Biochemist: Which surface of the target, an ester cyclase from Betaproteobacteria, does this 63-residue minibinder cover?

Target: MSDHQAVIRQLYKEGFNQGRLELLDRLCASDFMASPGDKGLAAFAQGVEALRAGFPDVRFEIEDLFGEGDRVAVRWRFEAIHAGPFQGHAATGRRVTQTANVIYQFKEGKIWRAWIQVDRLGLLQQIIP

Starting binder: SELKREIIEEAREIIEELNEILEENREYYNPGGPPPPDKLSLDELVEVIRVVRAAERIIEELQ

Predicted complex (target, then binder):
């Protein structure tokens, strides 16, 4: 497992799954940006916090992890219960699933860029009454 | 009654058309960015979903 891949596993296990989002300041470059939306580090962390608030039991599961050069590709999945407010929708108690693909780019040992493809409409279709 | 049947039929047609719109927009939409020129925004898609749900409730109540 490359150093880059180890950083990505730590991001998911400790950052996203355990809610230690202060870790992002150490793992990510100060000029980190996520696409789409040109989200800086604070905005990226807020998105994760919003997801965890709507789905407190969320646990990202890495299904594929590949590294080449300064890039790491991730395919992840989660299942969770819509147990808190999410994007203007009160908790429904519905079980949801979501998958995504992300390419991370490293610069000098830190996460510098992320390109995220996720089916946001599919998630909303599962919770809108 | 005939009016009740007409309302149900119109609701079913609305559901079918709006579900097609949702499918046309699903694969190309990515969160956080502006929609592609020929696609609906996330806010617009949420409103489409809400209309589908409302139409479904009308059918359930009239049956």
């Amino acid at each position: 497992m490359s150093d880059h891949q180890a950083v990505i596993r730590q991001l998911y296990k400790e950052g996203f799954n355990q809610g230690r989002l202060e870790l992002l300041d150490r793992l990510c470059a100060s000029d980190f940006m996520a696409s789409p939306g040109d989200k800086g580090l604070a905005a990226f962390a807020q998105g994760v916090e919003a997801l965890r608030a709507g789905f407190p039991d969320v646990r990202f599961e890495i299904e594929d992890l590949f590294g080449e050069g300064d890039r790491v590709a991730v395919r992840w999945r989660f299942e969770a219960i819509h147990a808190g407010p999410f994007q203007g929708h009160a908790a429904t108690g519905r079980r949801v699933t979501q998958t995504a693909n992300v390419i991370y780019q490293f610069k000098e040992g830190k996460i510098w860029r992320a390109w995220i493809q996720v089916d946001r409409l599919g998630l909303l279709q599962q919770i809108i009454p | 009654s005939e009016l009740k049947r007409e309302i149900i039929e119109e609701a079913r047609e609305i559901i079918e058309e709006l579900n097609e719109i949702l499918e046309e927009n699903r694969e190309y939409y990515n969160p956080g960015g502006p929609p592609p020129p020929d696609k609906l925004s996330l806010d617009e898609l949420v409103e489409v979903i809400r209309v589908v749900r409302a139409a479904e409730r009308i059918i359930e109540e009239l049956q």

Structural biologist: Its two helices cover a helix near the target's C-terminus, carrying Leu121, Leu124 and Gln125, and nearby loops, including Asp119 and Ile128. All the structures and outcomes here are computed predictions, untested by experiment.

Biochemist: What does the mutation L42E do?

Structural biologist: Leu42, on the binder's second helix, rests against target Leu124. The variant ranks far better and becomes the parent sequence. Glu42 only grazes target Gln87, so the contacts don't explain the large gain.

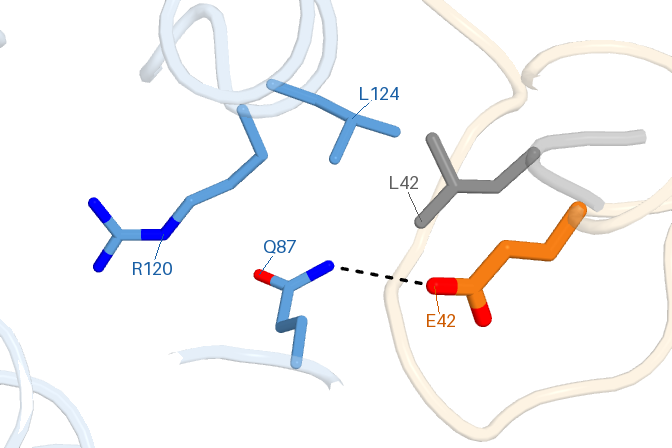
L42E near target Gln87, Arg120 and Leu124, with the old side chain gray, the new one orange and target residues blue. Only one of the repeated predictions is pictured each time, with dashes for its possible hydrogen bonds; some don't hold up in repeat predictions, and the text doesn't count them.

Biochemist: And I49K, further along that helix?

Structural biologist: Ile49 sits against target Leu124, Gln125 and Ile128. Lysine is expected to hurt badly. The binder can no longer be placed reliably, perhaps because a charge suits this largely nonpolar patch poorly.

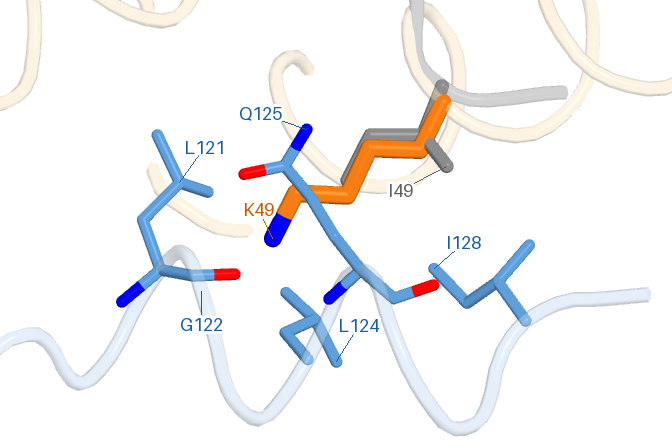
I49K laid onto the parent's pose, near target Leu124, Gln125 and Ile128.

Biochemist: What about I49F?

Structural biologist: Replacing the same isoleucine with phenylalanine ranks worse. The ring keeps those contacts and adds target Leu121, but binder Arg26 loses its hydrogen bond to target Gln125, and binder Arg53 approaches the like-charged target Arg94. The extra bulk may shift the binder.

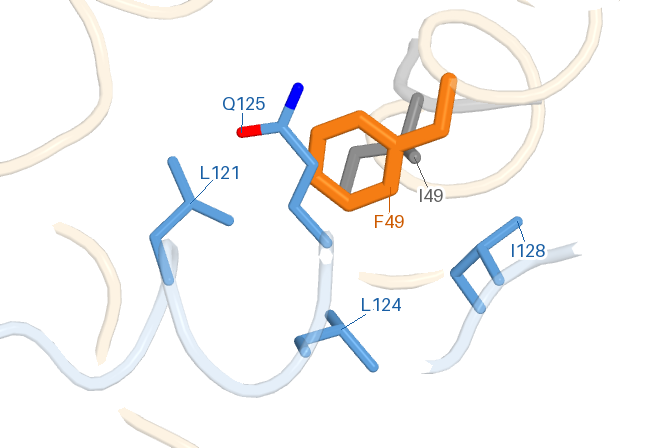
I49F with target Leu121, Leu124, Gln125 and Ile128.

Biochemist: And a smaller side chain, I49A?

Structural biologist: Trimming Ile49 comes out far behind in the prediction. Alanine hardly reaches target Gln125 and Ile128, and binder Leu45 and Val46 lose packing too. It probably leaves the patch underfilled.

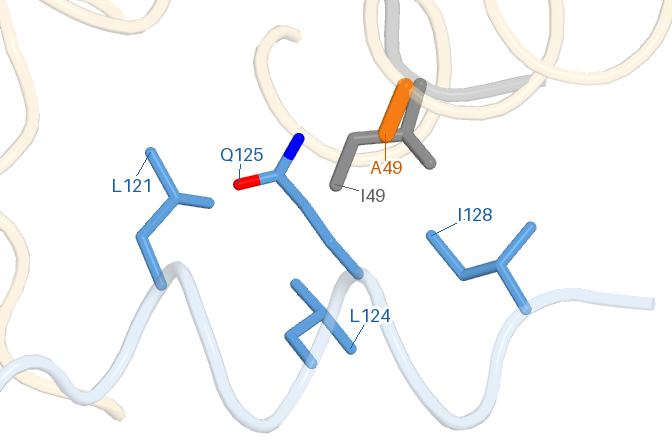
I49A beside target Leu124, Gln125 and Ile128.

Biochemist: How does R53W fare?

Structural biologist: Arg53, on the binder's second helix, hydrogen-bonds to the target backbone at Gln125 and Ile128 and touches Pro129. Tryptophan ranks far worse. Only the Pro129 contact survives, suggesting that the backbone bonds matter.

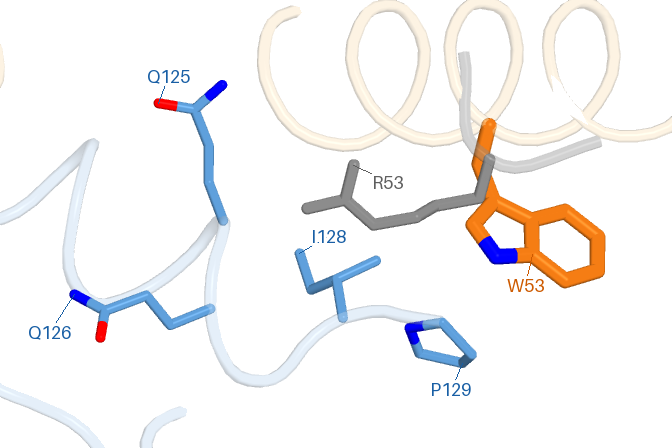
R53W with target Gln125, Ile128 and Pro129.

Biochemist: What about R26V, on the binder's first helix?

Structural biologist: Arg26 forms a salt bridge with target Asp119, lies against Leu121 and hydrogen-bonds to Gln125. Valine is predicted to be very harmful. No dependable pose emerges, plausibly because a short nonpolar side chain can make neither polar link.

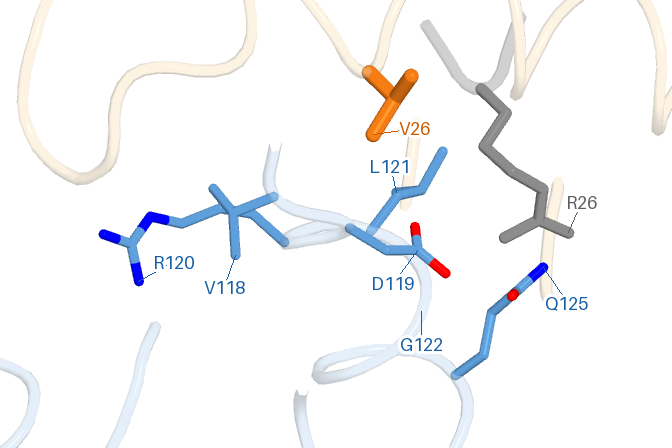
R26V near target Asp119, Leu121 and Gln125.

Biochemist: Back at binder position 49, what does I49Q do?

Structural biologist: The parent sequence still has isoleucine against target Leu124, Gln125 and Ile128, and glutamine ranks far worse. The binder's placement becomes uncertain, so even an uncharged polar group seems unwelcome.

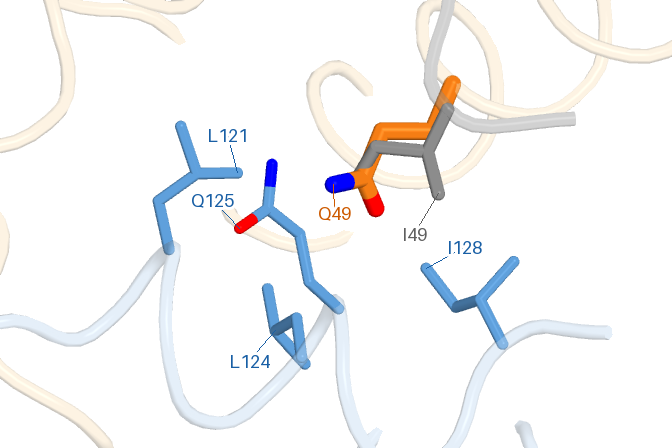
I49Q beside target Leu124, Gln125 and Ile128.

Biochemist: And R53H?

Structural biologist: This replaces the arginine bonded to the target backbone at Gln125 and Ile128. It comes out ahead and joins L42E in the parent sequence. His53 keeps the bond to target Ile128 and nestles against Ile128 and Pro129, while binder Tyr29 gains contact with target Leu124. Histidine may offer a compact combination of packing and hydrogen bonding that tryptophan doesn't achieve here.

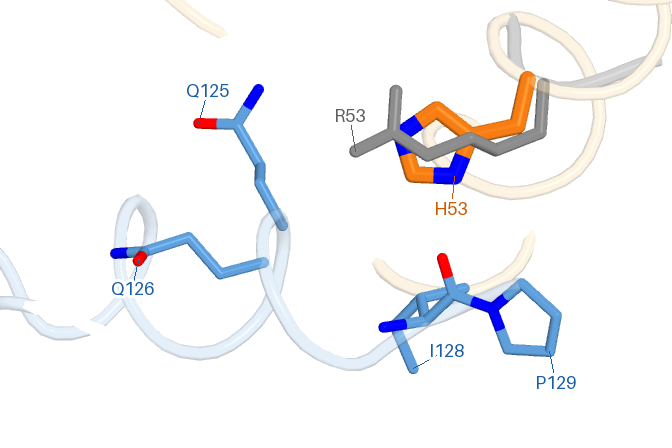
R53H with target Gln125, Ile128 and Pro129.

Biochemist: How does I49Y do on that background?

Structural biologist: Ile49 still meets target Leu124, Gln125 and Ile128. Tyrosine falls far behind in the prediction, with no convincing pose. Its bulk and polar hydroxyl may both count against it.

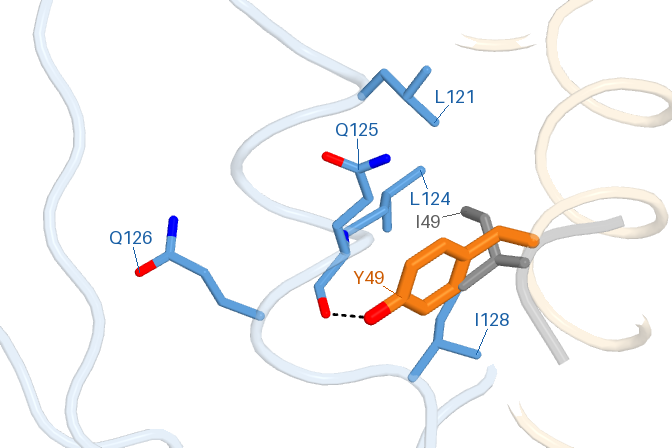
I49Y near target Leu124, Gln125 and Ile128.

Biochemist: What happens with Y29E?

Structural biologist: Tyr29, on the binder's first helix, hydrogen-bonds to target Gln87 and lies across Arg120, Leu121 and Leu124. Glutamate is expected to hurt greatly. The complex has no reliable arrangement, probably because a charge replaces the ring covering those leucines.

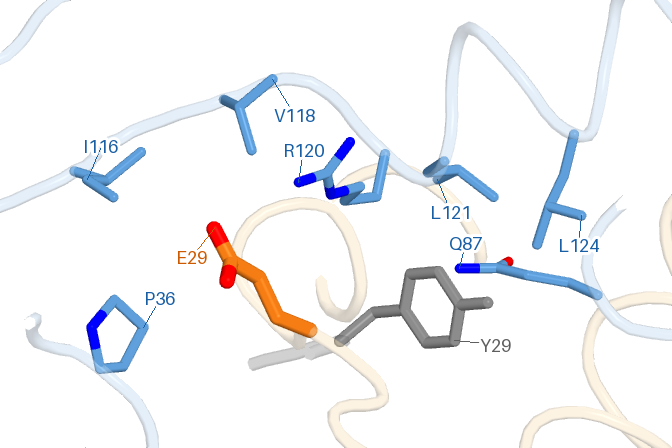
Y29E with target Gln87, Arg120, Leu121 and Leu124.

Biochemist: And Y29W?

Structural biologist: Swapping that tyrosine for tryptophan ranks far worse. The new ring still covers target Arg120, Leu121 and Leu124 but lacks the bond to Gln87. Tyrosine's hydroxyl, its size or both appear important.

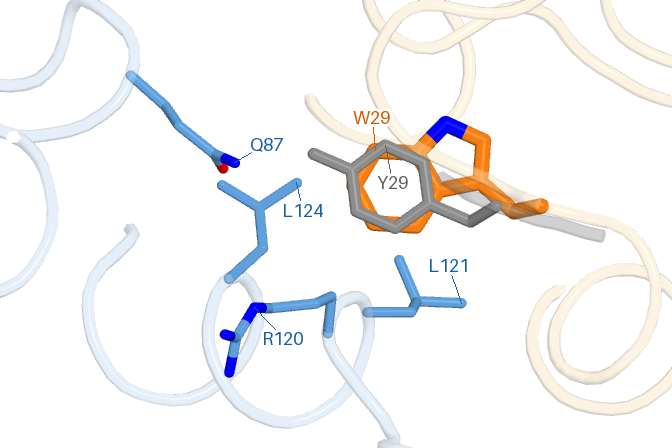
Y29W with target Gln87, Arg120, Leu121 and Leu124.

Biochemist: What does P31E change?

Structural biologist: Pro31, at the end of the binder's first helix, touches target Gln87 and Arg120 in the parent sequence. The mutation is predicted to be helpful and is carried forward. Glu31 contacts target Pro36, and binder Asn30 gains hydrogen bonds to target Asp119 and the Arg120 backbone, although binder Leu22 and Leu45 lose their packing against target Leu121. Removing proline may let its neighbor settle into a better position.

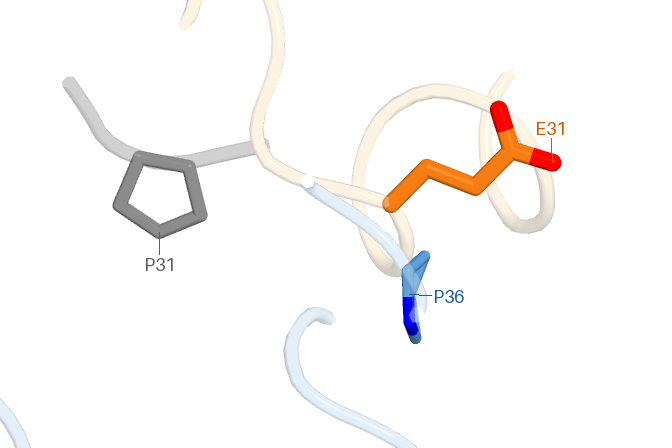
P31E near target Pro36, with the old binder laid onto the new pose.

Biochemist: How about R26Y?

Structural biologist: Arg26 still engages target Asp119, Leu121 and Gln125. This trial comes out far behind. Tyrosine hydrogen-bonds to Asp119 and touches Leu121, but the salt bridge and Gln125 bond are gone, and binder Tyr29, Asn30 and Glu42 lose hydrogen bonds too. Taken with valine, this points to a need for arginine's charge and reach.

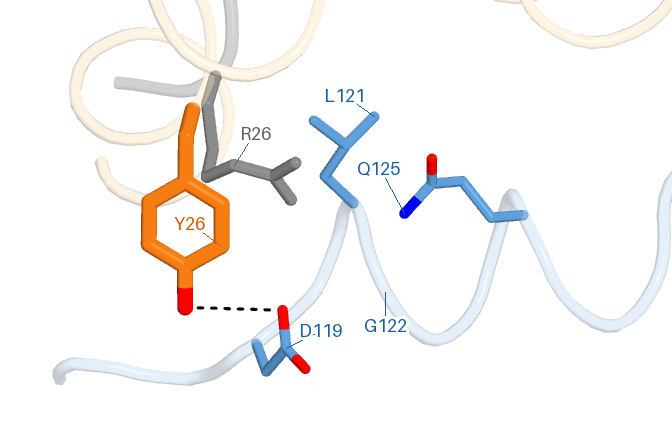
R26Y beside target Asp119, Leu121 and Gln125.

Biochemist: And I49Y, now that the binder has Glu31?

Structural biologist: Ile49 retains its contacts with target Leu124, Gln125 and Ile128, and tyrosine again ranks far worse. It touches Gln125 and Ile128 but misses Leu124, while the binder loses hydrogen bonds to target Gln125 and Gln87. As with phenylalanine, a ring seems to disturb the surrounding fit.

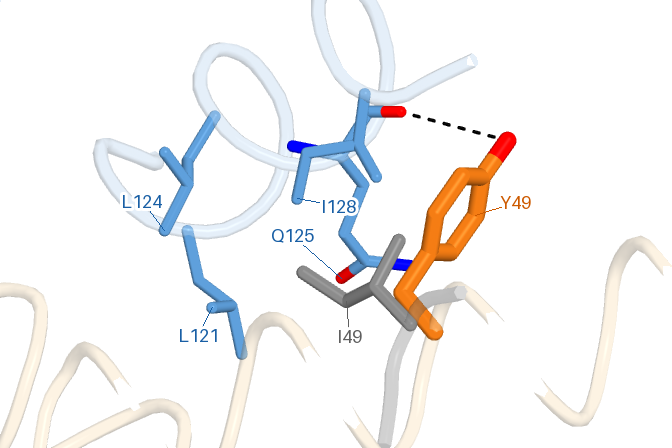
I49Y with target Leu121, Leu124, Gln125 and Ile128.

Biochemist: What does N30D do?

Structural biologist: Binder Asn30 hydrogen-bonds to target Asp119 and the backbone of Arg120 and Leu121. Aspartate is predicted to be harmful. It keeps the backbone bonds but puts a negative charge beside Asp119, so repulsion is the likely cause. The binder's bonds to target Gln87 also disappear.

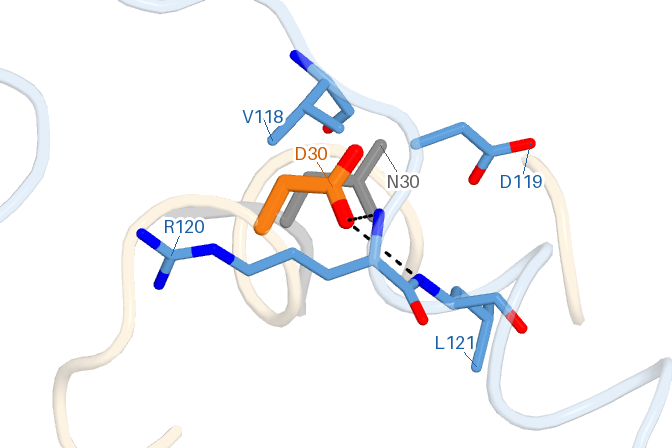
N30D near target Asp119, Arg120 and Leu121.

Biochemist: And L45V?

Structural biologist: Leu45, on the binder's second helix, now only brushes target Leu121. Valine ranks worse. It makes glancing contact with target Leu121 and Leu124, while binder Glu42 loses its bond to target Gln87, binder His53 its backbone bond to target Gln125, and binder Val46 its contact with target Leu124. Leucine may support those neighbors indirectly, and it generally suits a helix better than valine does.

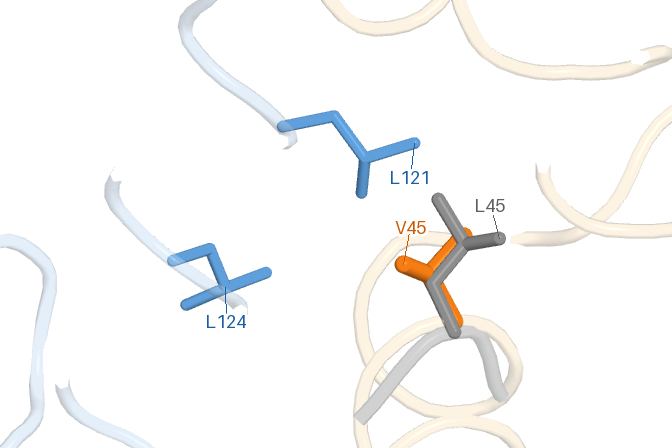
L45V beside target Leu121 and Leu124.

Biochemist: Which design ranks best overall?

Structural biologist: The one carrying L42E+R53H+P31E. It ranks far better than the start, and its interface is predicted with confidence.

Its sequence: SELKREIIEEAREIIEELNEILEENREYYNEGGPPPPDKLSEDELVEVIRVVHAAERIIEELQ

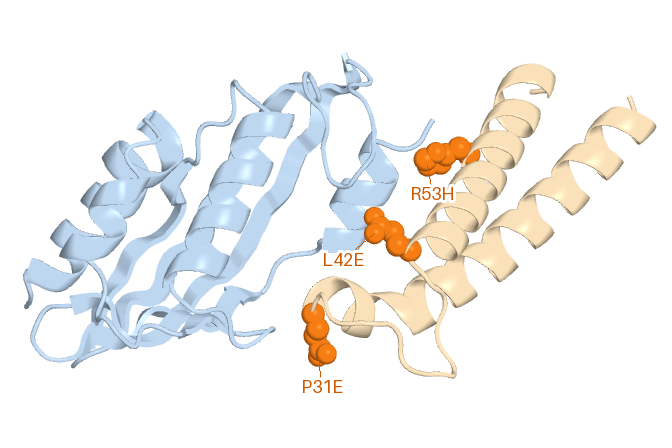
The final complex, with the target pale blue, the binder pale orange and the side chains changed by L42E+R53H+P31E as orange spheres.

Biochemist: So what does this target want from a binder?

Structural biologist: The predictions favor well-fitted nonpolar packing surrounded by specific polar contacts. On the binder's first helix, that means Arg26 pairing with target Asp119, Tyr29 covering the target's leucines while reaching its Gln87, and a neutral Asn30 bonding to target Asp119 and the adjacent backbone. Glutamate is preferred to proline at 31.

On the second helix, they favor a medium-sized aliphatic side chain, Ile49, against target Leu124, Gln125 and Ile128, and a compact hydrogen-bond donor, His53, at the target's Ile128 backbone. Glutamate is preferred to leucine at 42, and leucine to valine at 45.

They disfavor tiny, polar, charged or aromatic replacements at binder position 49, tryptophan at 29 or 53, negative charge at 29 or 30, and giving up the salt bridge at 26.